Side-chain changes in a minibinder directed at the serine recombinase PinE

The binder covered a largely helical surface of PinE, a serine recombinase from Escherichia coli. Methionine, phenylalanine, valine and leucine side chains made much of this surface hydrophobic, with a short strand at one end and a cluster of glutamates and basic residues towards the other. The binder was a helical minibinder of 89 residues.

Target sequence: MLIGYVRVSTNDQNTDLQRNALNCAGCELIFEDKISGTKSERPGLKKLLRTLSAGDTLVVWKLDRLGRSMRHLVVLVEELRERGINFRSLTDSIDTSTPMGRFFFHVMGALAEMERELIVERTKAGLETARAQGRIGGRRPKLTPEQWAQAGRLIAAGTPRQKVAIIYDVGVSTLYKRFPAGDK

Starting design: GLEGARRRNRRRIRREAKKLMKAVFEELEENGVNSEAFRKLKRRYKRAKKRFRRNYAKGADVDELLAQIEDLYEIVEELMKVYKKELNQ

In silico complex, binder last:
Amino acid sequence: MLIGYVRVSTNDQNTDLQRNALNCAGCELIFEDKISGTKSERPGLKKLLRTLSAGDTLVVWKLDRLGRSMRHLVVLVEELRERGINFRSLTDSIDTSTPMGRFFFHVMGALAEMERELIVERTKAGLETARAQGRIGGRRPKLTPEQWAQAGRLIAAGTPRQKVAIIYDVGVSTLYKRFPAGDK
Amino acid sequence: GLEGARRRNRRRIRREAKKLMKAVFEELEENGVNSEAFRKLKRRYKRAKKRFRRNYAKGADVDELLAQIEDLYEIVEELMKVYKKELNQ
Repeated sequence: MLIGYVRVSTNDQNTDLQRNALNCAGCELIFEDKISGTKSERPGLKKLLRTLSAGDTLVVWKLDRLGRSMRHLVVLVEELRERGINFRSLTDSIDTSTPMGRFFFHVMGALAEMERELIVERTKAGLETARAQGRIGGRRPKLTPEQWAQAGRLIAAGTPRQKVAIIYDVGVSTLYKRFPAGDK
Repeated sequence: GLEGARRRNRRRIRREAKKLMKAVFEELEENGVNSEAFRKLKRRYKRAKKRFRRNYAKGADVDELLAQIEDLYEIVEELMKVYKKELNQ
């Protein structure tokens, strides 16, 4: 099943353009989010991700409709691929059903993995420095402000909170309180 | 141990990224792409790859290496535009 997603500002003309393109592409369902000023919630996308099943194709008008950065998009698409879900962007050359589209997404996936592993490497070095500064036998703070900022960058970059929890030796619930979920 | 597995995984990831980028450039060339925009991106990629390798080997700050990965993302994005404009139009 082809399932579409649109995300628009307050300009209704852009909404109609995206819906028409998705309908012409053969989307049977279309989920929508509107962006108002300071709001960043995406309930339509969350519902769509819960509706998707193996064999479905997620269709968007343009890549930037799904995420804030290319890195977030690549992580999302890789997670969908692991679930057996295809991805297509109508105005971009990306279509994971084509050999070249798969090449581009695999490259982006490899770059995302490199970025995650570099962030993890920096985070472990920061933790080791804090431990070396004489916390032997005493109560230690959980994370410094810099370590919290780093944990936030890992989560924003697509690292699962469970993995971040292991890296920093903190509870998953603590990470959810500090960095509220828009995903799982 | 765990540290050893992470080092092996980081090396594997870097090798895979280089192989995939090579495949992208080769596929575009095999299909006849030879525009000035494409040649500029190929030169930009070669420079970015050398800079990342050199800085990684000498222990450069991780934030600097992450900025260099952003440059690689930009190169891939521009390659997608070249592909769309010159082959998939």

All structures and outcomes described here were predicted by computation, and none was measured in an experiment. Residues belong to the binder unless assigned to the target.

At the start, helices 1 and 3 lay along the hydrophobic stretch from target Met100 to Leu118, with a smaller contribution from helix 2. Each variant was compared with the parent, meaning the best design up to that point.

(1) With p.Phe52Leu/p.Asp61Pro, the modelled interaction became stronger. In helix 2, Phe52 had touched target Met114 and Leu118, whereas the smaller leucine reached only the methionine. Loop position 61 made no lasting contact before or after. The binder shifted, moving Ile13 from target Glu113 and Met114 to target Ala110. Proline may have stiffened the loop, or leucine may have let the helices settle differently, but their effects were not separated. This variant became the parent.

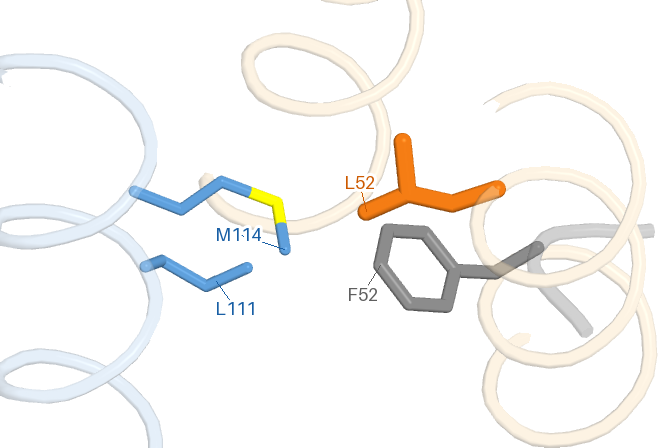
The p.Phe52Leu site with the old binder laid onto the new pose, showing the old side chain in gray, the new one in orange, and target Leu111 and Met114 in blue. Only one of the repeated predictions is pictured each time, with dashes for its possible hydrogen bonds; some don't hold up in repeat predictions, and the text doesn't count them.

(2) The pair p.Glu70Asp/p.Tyr73Lys, in helix 3, was predicted to be harmless but no improvement. Asp70 kept a negative charge near target Glu115 and lost a salt bridge to target Arg153. Lys73 still lay against target Met108 and Leu111, replacing the tyrosine's hydrogen bonds with a salt bridge to target Glu115, but it also approached the positive target Arg71. Gains and losses plausibly cancelled, and the parent was retained.

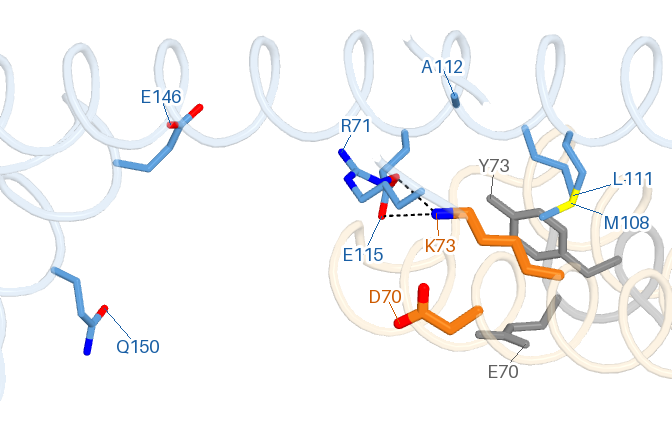
The changes p.Glu70Asp/p.Tyr73Lys, with target residues including Arg71, Met108, Leu111 and Glu115.

(3) Introducing p.Leu20Glu/p.Glu27Trp into helix 1 was expected to reduce affinity. Leu20 had rested against target Arg102, Phe103 and His106; glutamate formed a salt bridge with the arginine but lost the histidine. Glu27 had grazed target Pro99, while tryptophan found no stable partner. Placing a charge against an aromatic ring may have cost more than the salt bridge returned, although the tryptophan could also have been responsible. Neither change was kept.

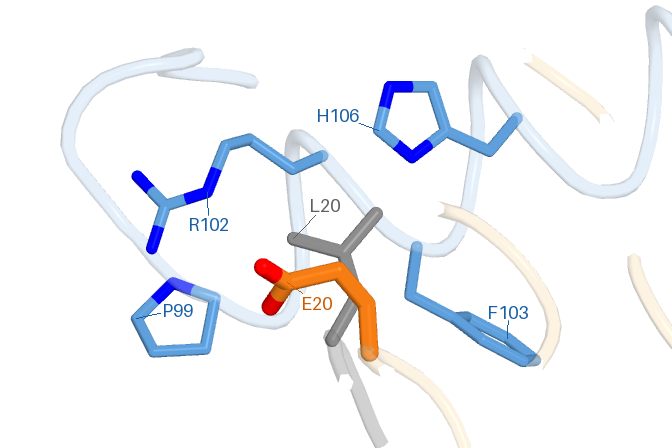
The p.Leu20Glu site beside target Pro99, Arg102, Phe103 and His106.

(4) Predicted affinity was essentially unchanged by p.Ala23Leu/p.Met80Lys. Position 23, in helix 1, touched target Pro99 with either side chain. In helix 3, Lys80 kept the methionine's contact with target Phe104 and exchanged target Met100 for Ile94, suggesting that the hydrocarbon part of lysine could stand in for methionine. The parent stayed in place.

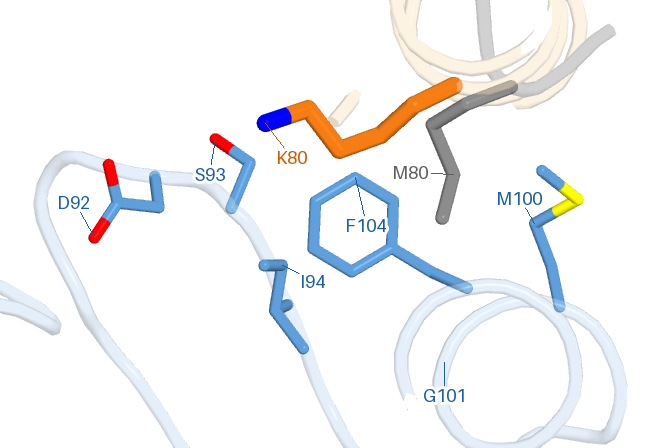
The p.Met80Lys site, with target residues including Ile94, Met100 and Phe104.

(5) The variant p.Lys18Glu/p.Ala23Leu left the modelled interaction about as strong as before. Position 18, in helix 1, had no persistent contact with either charge. In a shifted pose, Leu23 met target Phe103 where alanine had met target Pro99. Arg10 gained a salt bridge to target Glu121 as Arg6 lost its own to target Glu117, apparently an even trade. The changes were set aside.

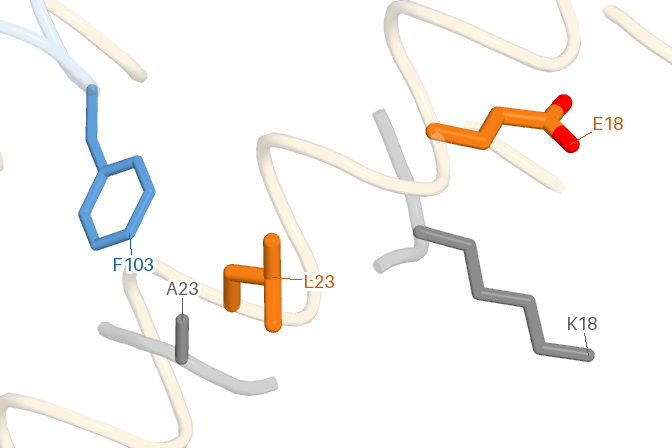
The changes p.Lys18Glu/p.Ala23Leu and target Phe103, with the old binder superimposed on the new pose.

(6) Together, p.Ala5Arg/p.Ala17Leu/p.Tyr73Phe were predicted to be neutral. Position 5 remained clear of the target. As the binder moved, position 17 in helix 1 left target Phe103 for Ala110 and Leu111. Phe73 lacked the tyrosine's hydrogen bonds to target Glu115 and the Ala112 backbone, yet its ring still covered target Met108 and Leu111. The hydroxyl thus seemed dispensable, at least in this combination. The parent was not replaced.

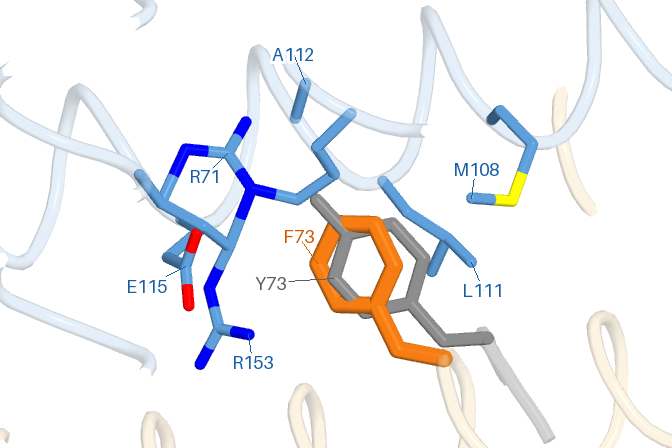
The p.Tyr73Phe site among target Arg71, Met108, Leu111, Ala112, Glu115 and Arg153.

(7) For p.Phe38Val/p.Met80Gln, no appreciable change in affinity was expected. Shortening residue 38, in helix 2, removed its contact with target Met100. Gln80 also left that methionine, but stayed against target Phe104 and hydrogen bonded to the backbone of target Asp92 and Ser93. These polar contacts may have offset the lost hydrophobic ones. Neither change was carried forward.

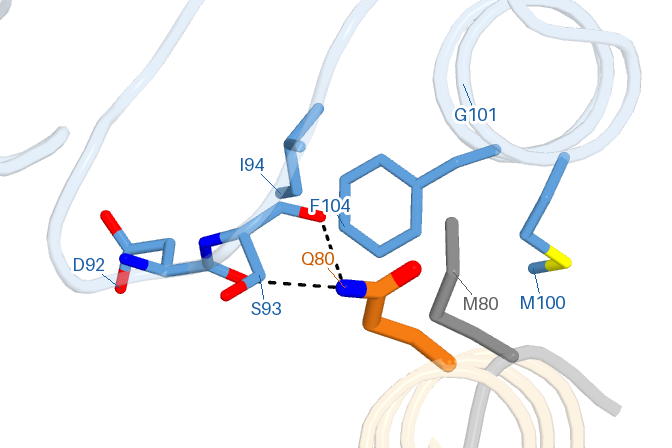
The p.Met80Gln site, with target residues including Asp92, Ser93, Met100 and Phe104.

(8) After p.Glu27Val/p.Val62Phe, the modelled interaction held steady. Val27 lay against target Met100 and Phe103, where glutamate had only brushed target Pro99. At the start of helix 3, Phe62 retained target Arg122 but traded target Leu118 for Glu121. The pose shifted, and hydrophobic contact gained at one end was perhaps paid for at the other. The parent was kept.

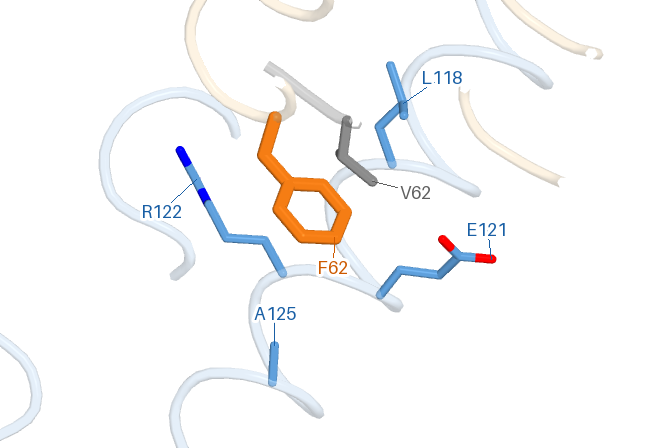
The p.Val62Phe site near target Leu118, Glu121, Arg122 and Ala125.

(9) The combination p.Lys40Glu/p.Glu77Leu was expected to enhance affinity slightly. Position 40, in helix 2, had no stable contact in either form. In helix 3, Glu77 had only skimmed target Phe104 and Met108, whereas leucine settled against the methionine. The binder also moved, bringing Ile13 onto target Met114 and Leu20 onto target Val107. Replacing a carboxylate beside a nonpolar patch was a plausible cause, though the charge reversal at position 40 could have contributed. Both changes passed into the new parent.

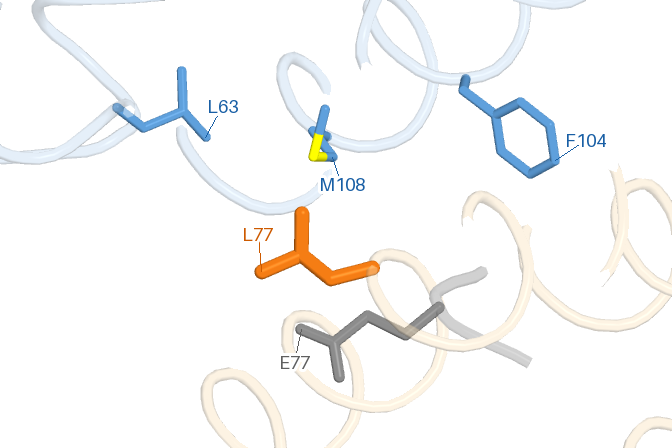
The p.Glu77Leu site with target Leu63, Phe104 and Met108.

(10) The changes p.Ala23Leu/p.Asn55Asp/p.Glu64Ala were predicted to be harmless, without benefit. Leu23 made fuller contact with target Phe103 than alanine had, while positions 55 (helix 2) and 64 (helix 3) stayed off the interface. Elsewhere, Arg6 gained a salt bridge to target Glu117, but Asp63 lost its pairing with target Arg122, and Val62 and Leu66 left target Leu118. The parent stood.

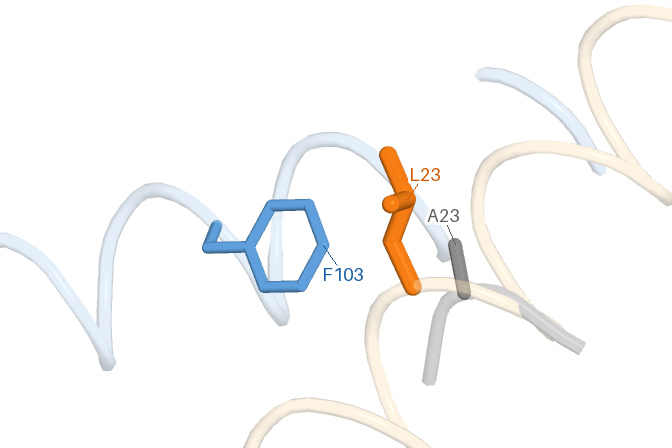
The p.Ala23Leu site and target Phe103.

(11) With p.Glu26Asp/p.Asn55Asp/p.Glu64Ala, expected affinity remained about the same. Position 26, in helix 1, made no sustained target contact before or after, and neither did the other two, which probably explained the tolerance. Small adjustments elsewhere, including a hydrogen bond from Asn9 to target Glu117, brought no net advantage, and the variant was dropped.

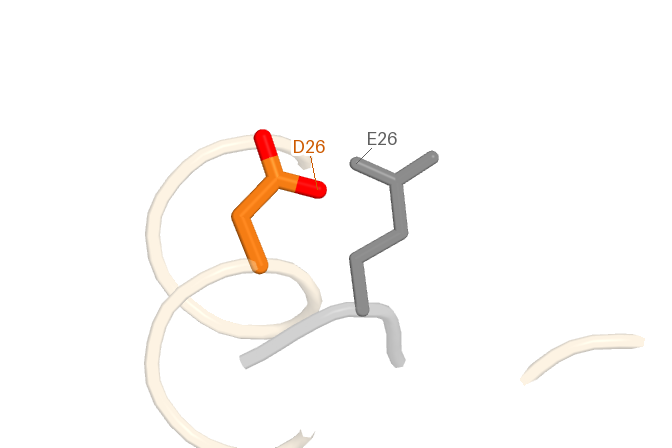
The p.Glu26Asp site, with no target residue near enough to be drawn.

(12) The set p.Arg10Trp/p.Leu20Met/p.Glu70His made the modelled interaction neither stronger nor weaker. In helix 1, Trp10 gave up the arginine's salt bridge to target Glu121 and leaned on target Met114 and Leu118. Met20 kept target Val107 while exchanging target Ala110 and Leu111 for Phe103 and His106. His70 removed the like charge near target Glu115 but formed no steady contact of its own. These exchanges appeared to balance, and the parent was retained.

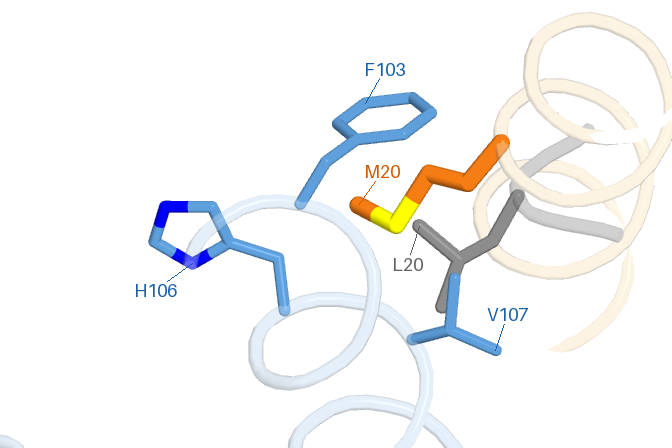
The p.Leu20Met site beside target Phe103, His106 and Val107, with the old binder overlaid on the new pose.

(13) The variant p.Ala23Leu/p.Asn31Gln/p.Asn55Asp was predicted to be slightly helpful. Before and after, position 23 only grazed target Phe103, position 31 in helix 1 only grazed target Met100, and position 55 had no stable partner. Leu20 gained target His106, but the contacts offered no clear explanation. Leu23 and Asp55 had brought no gain in variant 10, which hinted at a role for Gln31 without isolating it. All three changes were carried forward.

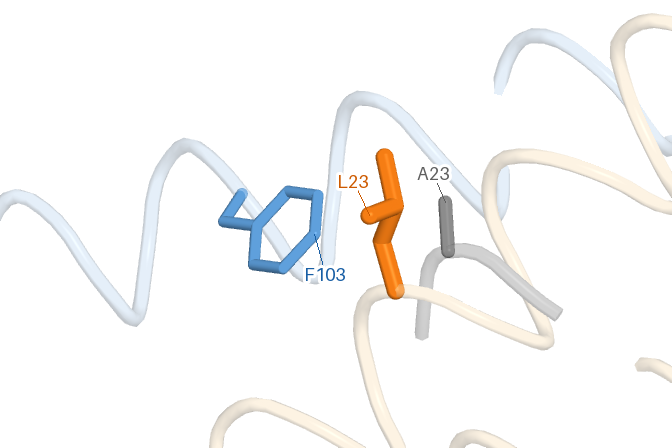
The change p.Ala23Leu, drawn with target Phe103.

(14) With p.Glu70Tyr/p.Lys84Leu, both in helix 3, the modelled interaction became slightly weaker. Tyr70 replaced a likely repulsion from target Glu115 with close contact and a hydrogen bond, and Leu84 touched target Ser93 as lysine had. However, Arg10 lost its salt bridge to target Glu121, and Ala17 lost target Met114. Those losses, or a poor match between leucine and this polar edge, may have outweighed the local gain. The parent was kept.

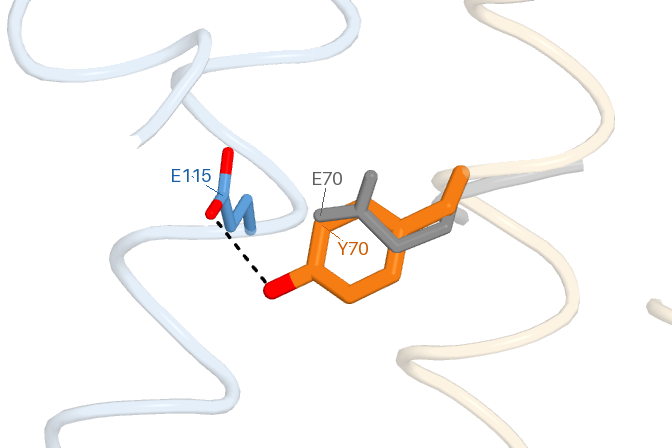
The p.Glu70Tyr site and target Glu115.

The best design overall was variant 13, which differed from the start by p.Ala23Leu/p.Asn31Gln/p.Lys40Glu/p.Phe52Leu/p.Asn55Asp/p.Asp61Pro/p.Glu77Leu. Its modelled interaction was far stronger than that of the starting design, although the interface was predicted with only moderate confidence.

Final design: GLEGARRRNRRRIRREAKKLMKLVFEELEEQGVNSEAFRELKRRYKRAKKRLRRDYAKGAPVDELLAQIEDLYEIVLELMKVYKKELNQ

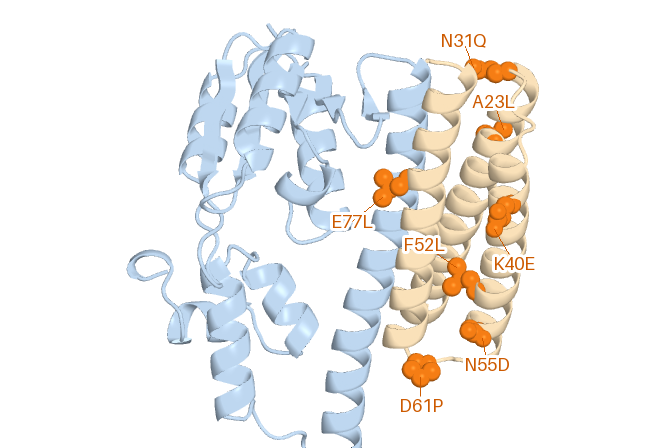
The whole final complex, with the target in pale blue, the binder in pale orange and the side chains that differ from the start as orange spheres.

Taken together, the predictions favored a continuous hydrophobic face against PinE. In helix 1, Ile13, Ala17, Leu20, Met21 and Val24 covered the target from Phe103 to Glu117. In helix 3, Val62, Leu65, Leu66 and Ile69 gathered around target Leu118, while Leu72, Tyr73, Val76, Leu77, Met80 and Tyr83 covered target Leu111, Met108 and Phe104. At the rim, complementary charges paired Arg10 with target Glu121 and Asp63 with target Arg122. Many of these positions were never varied, so their importance was inferred from contacts alone.

The favored combinations included leucine at 52 with proline at 61, and a nonpolar residue at 77. Position 20 tolerated methionine, and positions 73 and 80 accepted other side chains long enough to preserve their hydrophobic contacts. The combinations to avoid were glutamate at 20 with tryptophan at 27 and, less strongly, tyrosine at 70 with leucine at 84. Because changes always came in groups, these preferences applied most securely to the combinations, and a new salt bridge or hydrogen bond was not in itself a reliable sign of higher predicted affinity.